An exposed β-strand offers backbone hydrogen bonds, while a nearby helix mixes greasy side chains with charged ones. How can one binder satisfy both? That is the problem posed by this site on the NFACT RNA-binding domain-containing protein of Catovirus CTV1.

Target sequence: MKKYTIEQTETTYEIFCGQNAQENWDIISDSEQNDIWFHLEDNPSPHVVLKTQGKKMCNIDKKIIYYCACVCKENSKFAKMNTVKMIYTEIKNVTKGEEVGSVHTKKVKKMKV

Starting binder, a nanobody: QVQLVESGGGSVQAGGSLRLSCAASGKIDKDFNVGWFRQAPGKEREGVAALVWGSDITYYADSVKGRFTVSLDNAKNTVYLQMNSLKPEDTALYYCAASDGRTGLLVSRDSPDYWGQGTQVTVSA

Computed backbone of the complex, before any changes:
């Protein structure tokens, strides 16, 4: 499981990236409701979670959101593409699916990176 | 094209400080990413610290957090790595690296677009 620690002003953020299907589920299990989940839209990818320490998404700088999407892209098979489509949502909107590493999501937001 | 020139390496006793500089030249973009990697003998190259040009977002490896600071001087197009409380384990060849891509994460990549020549840092007990 890969861990990234980034700083903005006085705030420290932790970001986790799964390296296999089981870790992709473990990251979700270890997350809090307001943590933010990232994945490529319509393509296989690792799951990435930003630990928000209880902050709601609207209170997190979009540059941090963009950084996490870049983490997801760089750890995917699509890392070298010019632009990839990403989806993200709060962990409370993510549930584990039937197969290891699979999820069901709602209220996803989209961006390109 | 971007060119990167490192300086500031040398020898220091444990507990000491050094500041590395990386002068960047060529076309620089607000989404340009600059970072520092290091490679100790017999070890894999690892990311140390990085920043996104023109932003307040920084990354630090856990082993250097609280001791190293990455910073930017826009007027000189120069990125610095201030290394405090140095340990023998910090001994390595330090490289400046950069990517002009749309990624905010440089230090996890094995193939940055641009590399400097490297500067040696040696920390004695």

Every structure here is modelled, and every effect on binding is computed from the modelled interface rather than measured. Numbering runs sequentially along each chain, not by an antibody scheme. Each step edits the parent sequence, meaning the best binder so far, which changes only when a variant beats it.

Problem: In the binder's CDR2 loop, Asp56 hydrogen-bonds to target Gln8 and Thr9, Ile57 rests against target Gln8, Lys63, Ile64 and Tyr67, and Tyr59 covers target Tyr4 and Ile6. Would you keep Asp56→Asn + Ile57→Glu + Tyr59→Trp or drop it?

Solution: Drop it; predicted binding suffers. The variant finds no reliable placement on the target. Putting a carboxylate into Ile57's largely nonpolar surroundings may be costly, but the three edits cannot be separated.

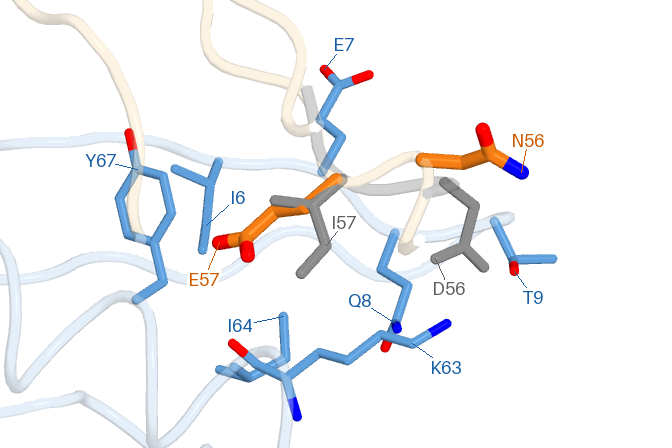
Ile57→Glu and Asp56→Asn laid onto the parent's pose, with old side chains gray, new ones orange and target residues, including Gln8, Lys63 and Tyr67, blue. The close-ups each come from a single predicted structure, whose polar contacts are dashed; the text counts only contacts that most of the models share.

Problem: Binder Asp56 bonds to target Gln8 and Thr9. In CDR3, Gly104 has no lasting contact and Ser108 hydrogen-bonds to target Glu74. How would you rate Asp56→Lys + Gly104→Lys + Ser108→Ile: helps, hurts, or neutral?

Solution: It hurts, by prediction, and no dependable complex emerges. One edit reverses a charge and another removes a hydrogen-bonding hydroxyl, so lost polar pairing is a plausible cause.

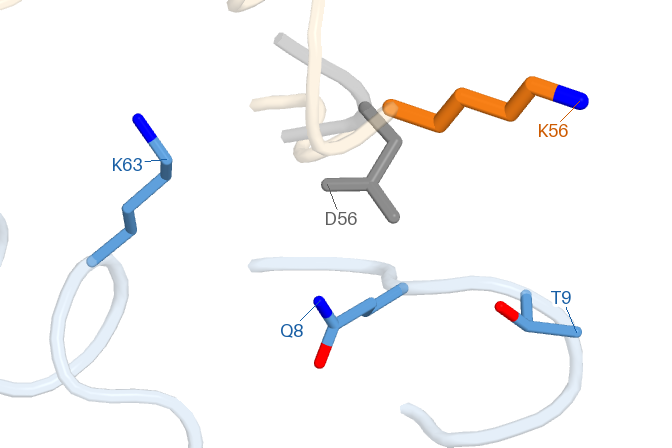
Asp56→Lys beside target Gln8, Thr9 and Lys63.

Problem: Binder Leu105 lies against target Tyr67, Val71 and Glu74, while binder Asp56 and Ser108 make the hydrogen bonds just described. Would Asp56→Gly + Leu105→Val + Ser108→Asn be a step backward?

Solution: Yes, computed binding worsens, and the binder's placement becomes uncertain. Shortening two contacting side chains may loosen its hold on strand and helix together.

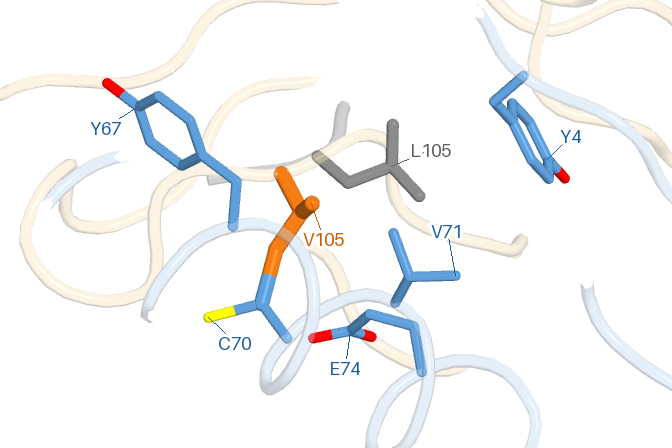
Leu105→Val near target Tyr67, Val71 and Glu74.

Problem: Binder Thr58 pairs with target Glu7 through a backbone-to-backbone hydrogen bond. Does Thr58→Lys weaken the interaction?

Solution: No, the predicted interaction tightens greatly, and this variant becomes the parent sequence. The backbone bond persists. Binder Tyr60 adds another to target Thr5, binder Asp31 forms a salt bridge with target Lys63, and binder Lys65 meets target Glu7. Binder Ile57 and Leu105 give up some helix contacts. A positive charge may suit the neighborhood of Glu7, but Lys58 makes no new contact of its own to explain the gain.

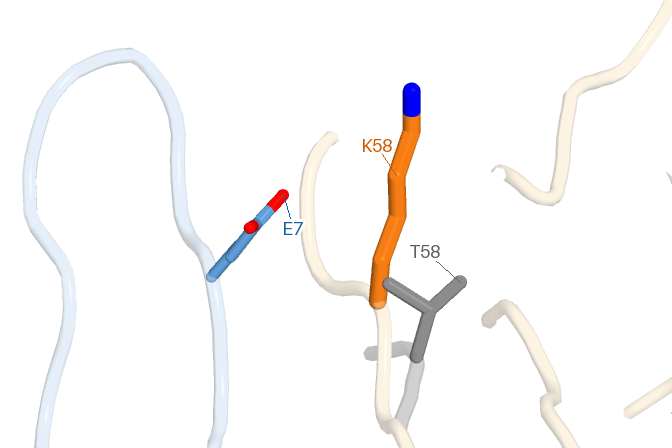
Thr58→Lys beside target Glu7.

Problem: Binder Asp56 now nestles against target Gln8 and Thr9, hydrogen-bonding to both, including the Thr9 backbone. Any binding penalty from Asp56→Tyr?

Solution: Yes, a large predicted penalty, with no trustworthy binding arrangement. A bulky, neutral ring probably cannot reproduce the short-range polar contacts of a carboxylate.

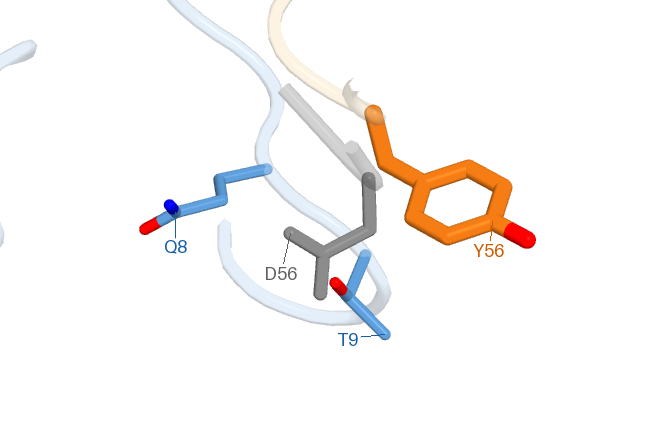
Asp56→Tyr beside target Gln8 and Thr9.

Problem: Binder Val107, in CDR3, sits against Tyr67, Cys70, Val71 and Glu74 on the target helix. Would you keep the Val107→Thr variant or drop it?

Solution: Drop it; binding is expected to suffer. Of those four contacts only Glu74 remains, although binder Asp56 gains a backbone bond to target Thr9. Threonine has nearly valine's shape but replaces a methyl with a hydroxyl, which suggests that this patch favors a nonpolar surface.

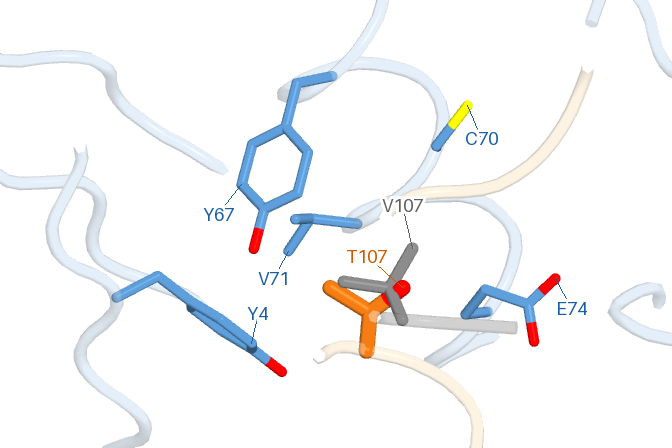
Val107→Thr among target Tyr67, Cys70, Val71 and Glu74.

Problem: Binder Asp56 still holds target Gln8 and Thr9 by hydrogen bonds. How would you rate Asp56→Trp: helps, hurts, or neutral?

Solution: It hurts predicted binding badly, leaving no well-defined complex. As with tyrosine, added bulk and lost charge are both likely culprits.

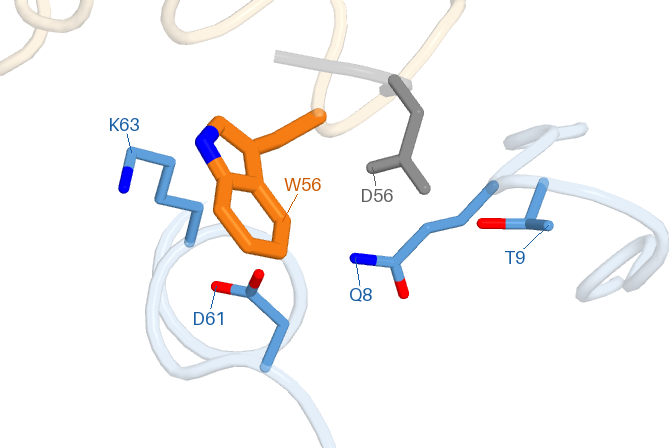
Asp56→Trp laid onto the parent's pose, near target Gln8, Thr9 and Lys63.

Problem: Binder Asn33 in CDR1 and Gly101 in CDR3 make no consistent contact, and binder Ser108 hydrogen-bonds to target Glu74. Would Asn33→Ala + Gly101→Arg + Ser108→Asn be a step backward?

Solution: No, it is a predicted step forward, and all three edits enter the parent sequence. Arg101 forms a salt bridge with target Glu74, bonds to the backbone of target Ala79 and leans on target Lys80 despite their like charges. Asn108 hydrogen-bonds to target Lys2, Asn75 and the Glu74 backbone, while Ala33 stays out of contact. The binder shifts, and its Asp56 replaces its Asp31 as the partner of target Lys63. The wider polar network probably helps, though no single edit can claim the gain.

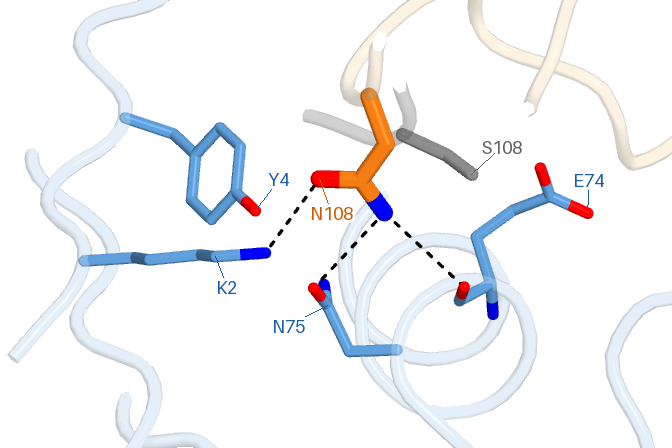
Ser108→Asn near target Lys2, Glu74 and Asn75, with the old binder laid onto the new pose.

Problem: Binder Arg101 reaches target Glu74, Ala79 and Lys80. Does Arg101→Thr weaken the interaction?

Solution: Yes, it sharply weakens the modelled interaction. Thr101 holds no stable contact, and nearby binder Thr103 lets go of target Lys73. Arginine's length and charge appear to be worth more than any repulsion from Lys80 costs.

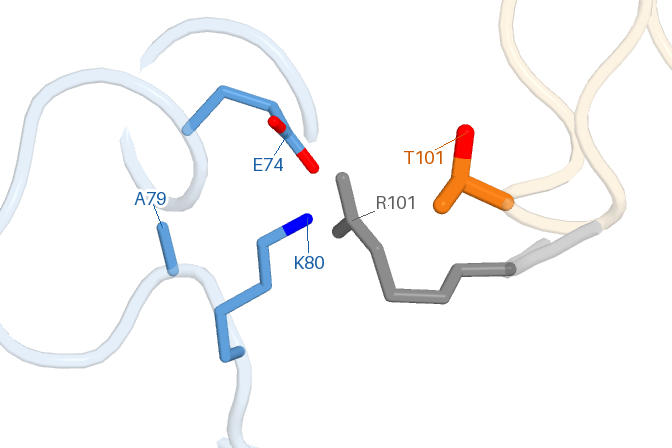
Arg101→Thr near target Glu74, Ala79 and Lys80.

Problem: In the current parent sequence, binder Val107 touches target Tyr4 and Glu74. Any binding penalty from Val107→Thr in this setting?

Solution: Yes, a heavy computed penalty. Thr107 retains only Tyr4. Binder Asp56 also loses its salt bridge to target Lys63, and binder Thr103 its hydrogen bond to target Lys73. The same edit has now lost in two poses, strengthening the case for a nonpolar side chain here.

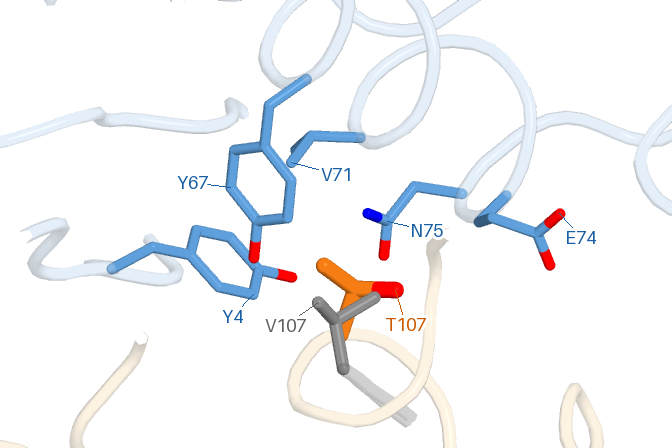
Val107→Thr among target Tyr4, Val71 and Glu74.

Problem: Binder Arg102, in CDR3, only grazes target Tyr66. Would you keep the Arg102→Pro variant or drop it?

Solution: Drop it; predicted binding suffers greatly. Proline brushes Tyr66 just as lightly, but its binder neighbors Arg101 and Thr103 lose their packing against target Lys80 and Lys73, respectively. Proline restricts the backbone and lacks an amide hydrogen, so it may distort the loop that positions them.

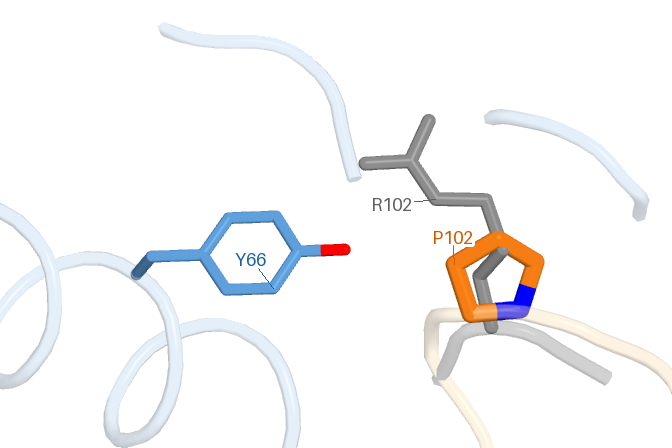
Arg102→Pro beside target Tyr66.

Problem: Binder Gly54 in CDR2 and Leu106 in CDR3 have no regular target partner, whereas binder Ser111 hydrogen-bonds to target Glu74. How would you rate Gly54→Ser + Leu106→Gly + Ser111→Val: helps, hurts, or neutral?

Solution: It hurts a great deal in the prediction. None of the new residues engages the target, the pose moves, and binder Asp62 and Lys65 leave target Thr5. Losing the Ser111 hydroxyl may matter, as may the changes in loop flexibility from removing one glycine and adding another.

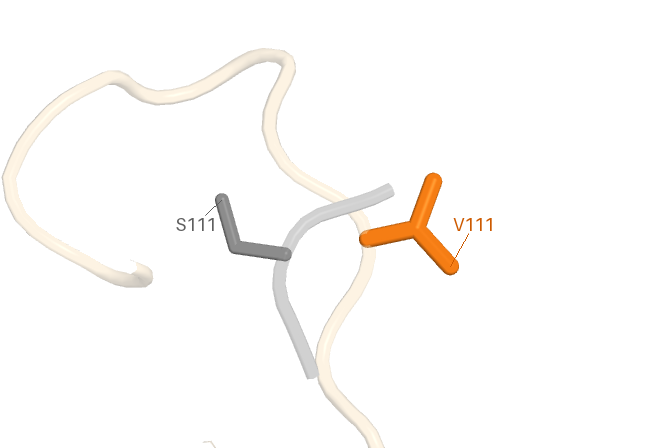
Ser111→Val, with the old binder laid onto the new pose and no target residue near enough to draw.

Problem: Binder Ile57 fits among target Ile6, Gln8, Lys63, Ile64 and Tyr67. Binder Lys58 pairs with the backbone of target Glu7, and binder Asn108 bonds to target Lys2, Glu74 and Asn75. Would Ile57→Phe + Lys58→Arg + Asn108→His be a step backward?

Solution: Yes, modelled binding worsens severely, and the binder finds no convincing seat. Rings at positions 57 and 108 might crowd sites that suit smaller groups, but that is conjecture.

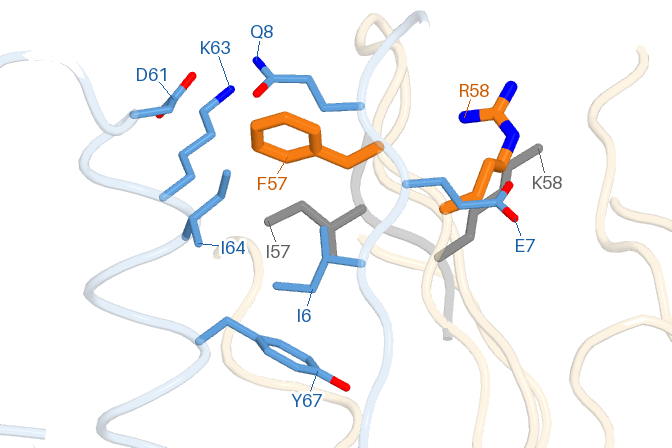
Ile57→Phe and Lys58→Arg near target Ile6, Glu7, Ile64 and Tyr67.

Problem: Binder Asp56 touches target Gln8 and forms a salt bridge with target Lys63. Binder Gly104 skims target Glu74, to which binder Ser111 hydrogen-bonds. Does Asp56→Asn + Gly104→Pro + Ser111→Gly weaken the interaction?

Solution: Yes, the predicted interaction is far weaker. In a shifted pose, Asn56 bonds to target Thr9, Pro104 lies on target Tyr66, Tyr67 and Cys70, and Gly111 has no partner. Binder Ile57 loses target Ile6, Ile64 and Tyr67. The new contacts apparently fail to repay the lost packing and polar bonds.

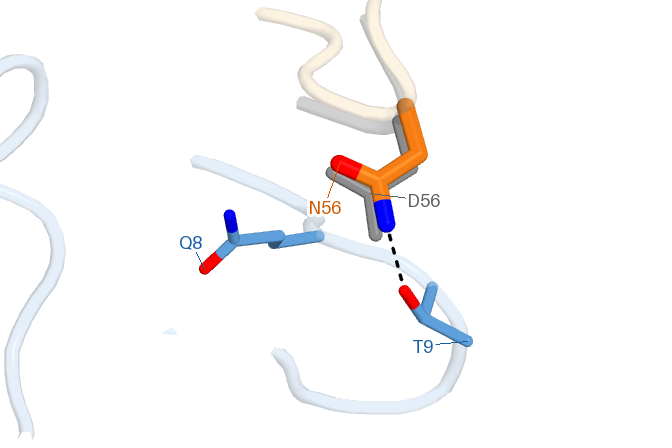
Asp56→Asn beside target Gln8 and Thr9, with the old binder laid onto the new pose.

Problem: Binder Lys58 makes its backbone bond to target Glu7, while binder Arg102 and Gly104 lightly brush target Tyr66 and Glu74, respectively. Any binding penalty from Lys58→Arg + Arg102→Phe + Gly104→Ala?

Solution: Yes, a steep one is predicted. Arg58 keeps the backbone bond, Phe102 settles against target Tyr66 and Tyr67, and Ala104 makes no lasting contact. The binder moves, breaking the salt bridge from its Asp56 to target Lys63. The aromatic packing may come at the expense of the fit elsewhere.

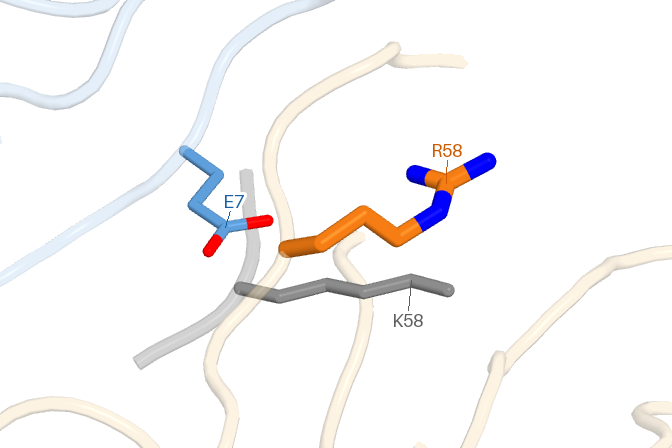
Lys58→Arg beside target Glu7.

Problem: Binder Asp56 and Asp113 form salt bridges with target Lys63 and Lys80, respectively, and binder Lys58 pairs with the target's Glu7 backbone. Would you keep Asp56→Ser + Lys58→Met + Asp113→Trp or drop it?

Solution: Drop it; computed binding falls a long way, and no clear docking position remains. Removing three charges, two of them in salt bridges, probably spoils the electrostatic match.

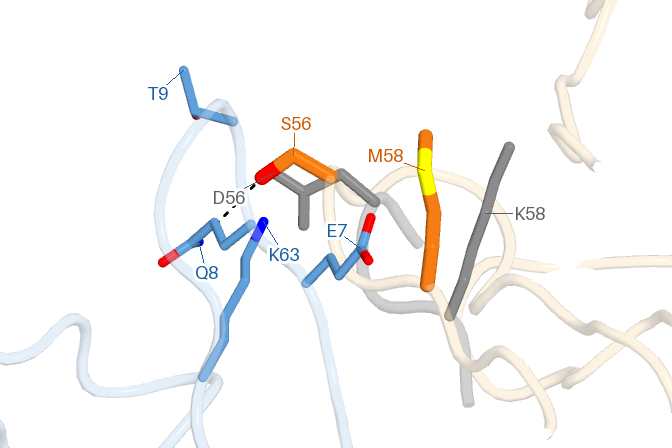
Asp56→Ser and Lys58→Met near target Glu7, Gln8, Thr9 and Lys63.

Problem: Binder Tyr59 covers target Tyr4 and Ile6. In CDR3, the Asp110 backbone hydrogen-bonds to target Lys80, and Ser111 to target Glu74. How would you rate Tyr59→Ile + Asp110→Ser + Ser111→Asp: helps, hurts, or neutral?

Solution: It is expected to hurt severely. Ile59 keeps both partners, Ser110 scarcely reaches Lys80, and Asp111 rests on Lys80 instead of bonding to Glu74. Repulsion between Asp111 and that target glutamate could contribute, as could the smaller side chain at 59.

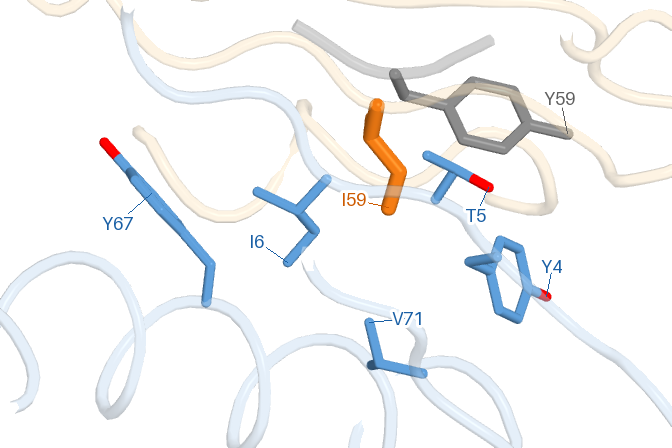
Tyr59→Ile near target Tyr4, Ile6 and Tyr67.

Problem: Binder Thr103 lies against target Cys70, Lys73 and Val113 and hydrogen-bonds to that lysine. Binder Tyr59 covers target Tyr4 and Ile6, and binder Gly104 skims target Glu74. Would Tyr59→Lys + Thr103→Asp + Gly104→Asn be a step backward?

Solution: Yes, predicted binding is much worse. Lys59 still meets Tyr4 and Ile6, and Asn104 rests on Glu74, but Asp103 trades all three partners for target Tyr66. Charged groups may be poorly suited to the partly nonpolar sites at 59 and 103.

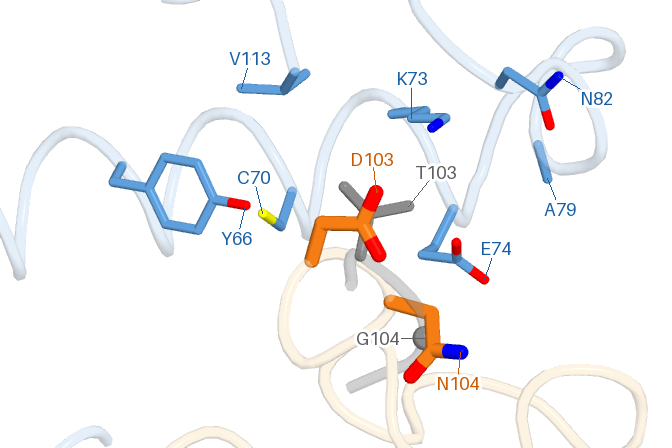
Thr103→Asp and Gly104→Asn near target Tyr66, Cys70, Lys73, Glu74 and Val113.

Problem: Binder Tyr59 lies over Tyr4 and Ile6 on the target strand. Does Tyr59→Arg alone weaken the interaction?

Solution: Yes, it greatly weakens the computed interaction. Arg59 makes only glancing contact with target Tyr4, Thr5 and Tyr67, and binder Thr103 loses contacts with target Cys70, Lys73 and Val113. A flexible, charged chain seems a poor substitute for an aromatic ring on this hydrophobic patch.

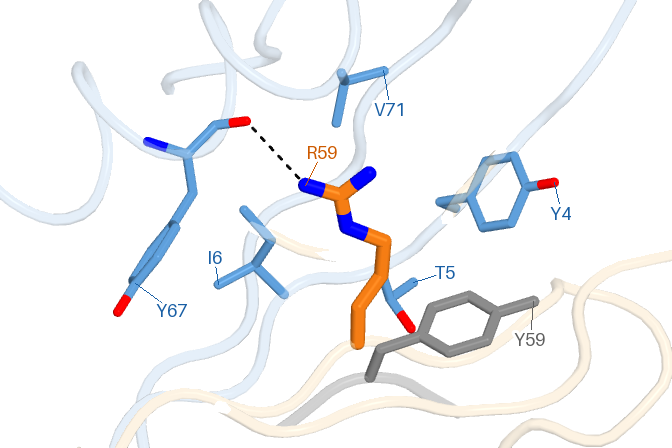
Tyr59→Arg near target Tyr4, Thr5, Ile6 and Tyr67.

The best design overall comes from step 8 and carries Asn33→Ala + Thr58→Lys + Gly101→Arg + Ser108→Asn. It is predicted to bind far better than the start, with moderate confidence in the modelled interface.

Final sequence: QVQLVESGGGSVQAGGSLRLSCAASGKIDKDFAVGWFRQAPGKEREGVAALVWGSDIKYYADSVKGRFTVSLDNAKNTVYLQMNSLKPEDTALYYCAASDRRTGLLVNRDSPDYWGQGTQVTVSA

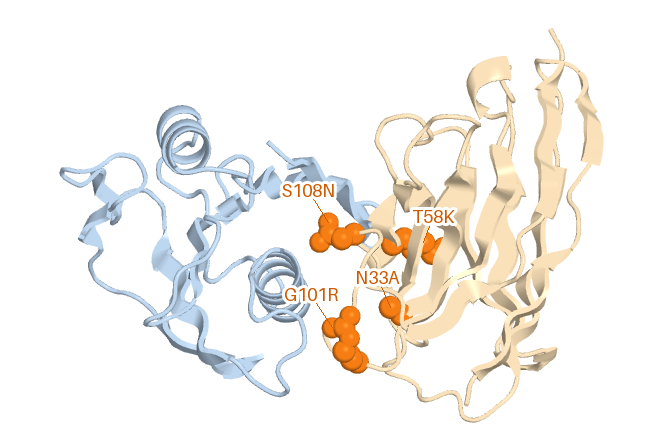
The final complex, with the target pale blue, the binder pale orange and side chains that differ from the start as orange spheres.

Along the target strand, the predictions favor backbone pairing from binder positions 58 and 60 to target Glu7 and Thr5, with lysine preferred over threonine at 58. Beside it they favor a small acid at 56 for target Lys63, a branched hydrophobe at 57 between strand and helix, and tyrosine at 59 over target Tyr4 and Ile6. The binder's framework adds salt bridges from Asp62 and Lys65 to target Lys3 and Glu7.

In CDR3, the favored design lays Thr103, Leu105 and a nonpolar Val107 along the target helix. It surrounds target Glu74 with a long cation at 101 and hydrogen-bonding asparagine and serine at 108 and 111, while binder Asp113 pairs with target Lys80.

Single edits argue against large aromatics at 56, arginine at 59, threonine at 101 or 107, and proline at 102. Combined edits suggest, less firmly, avoiding new packing that displaces the binder and sacrifices its existing contacts.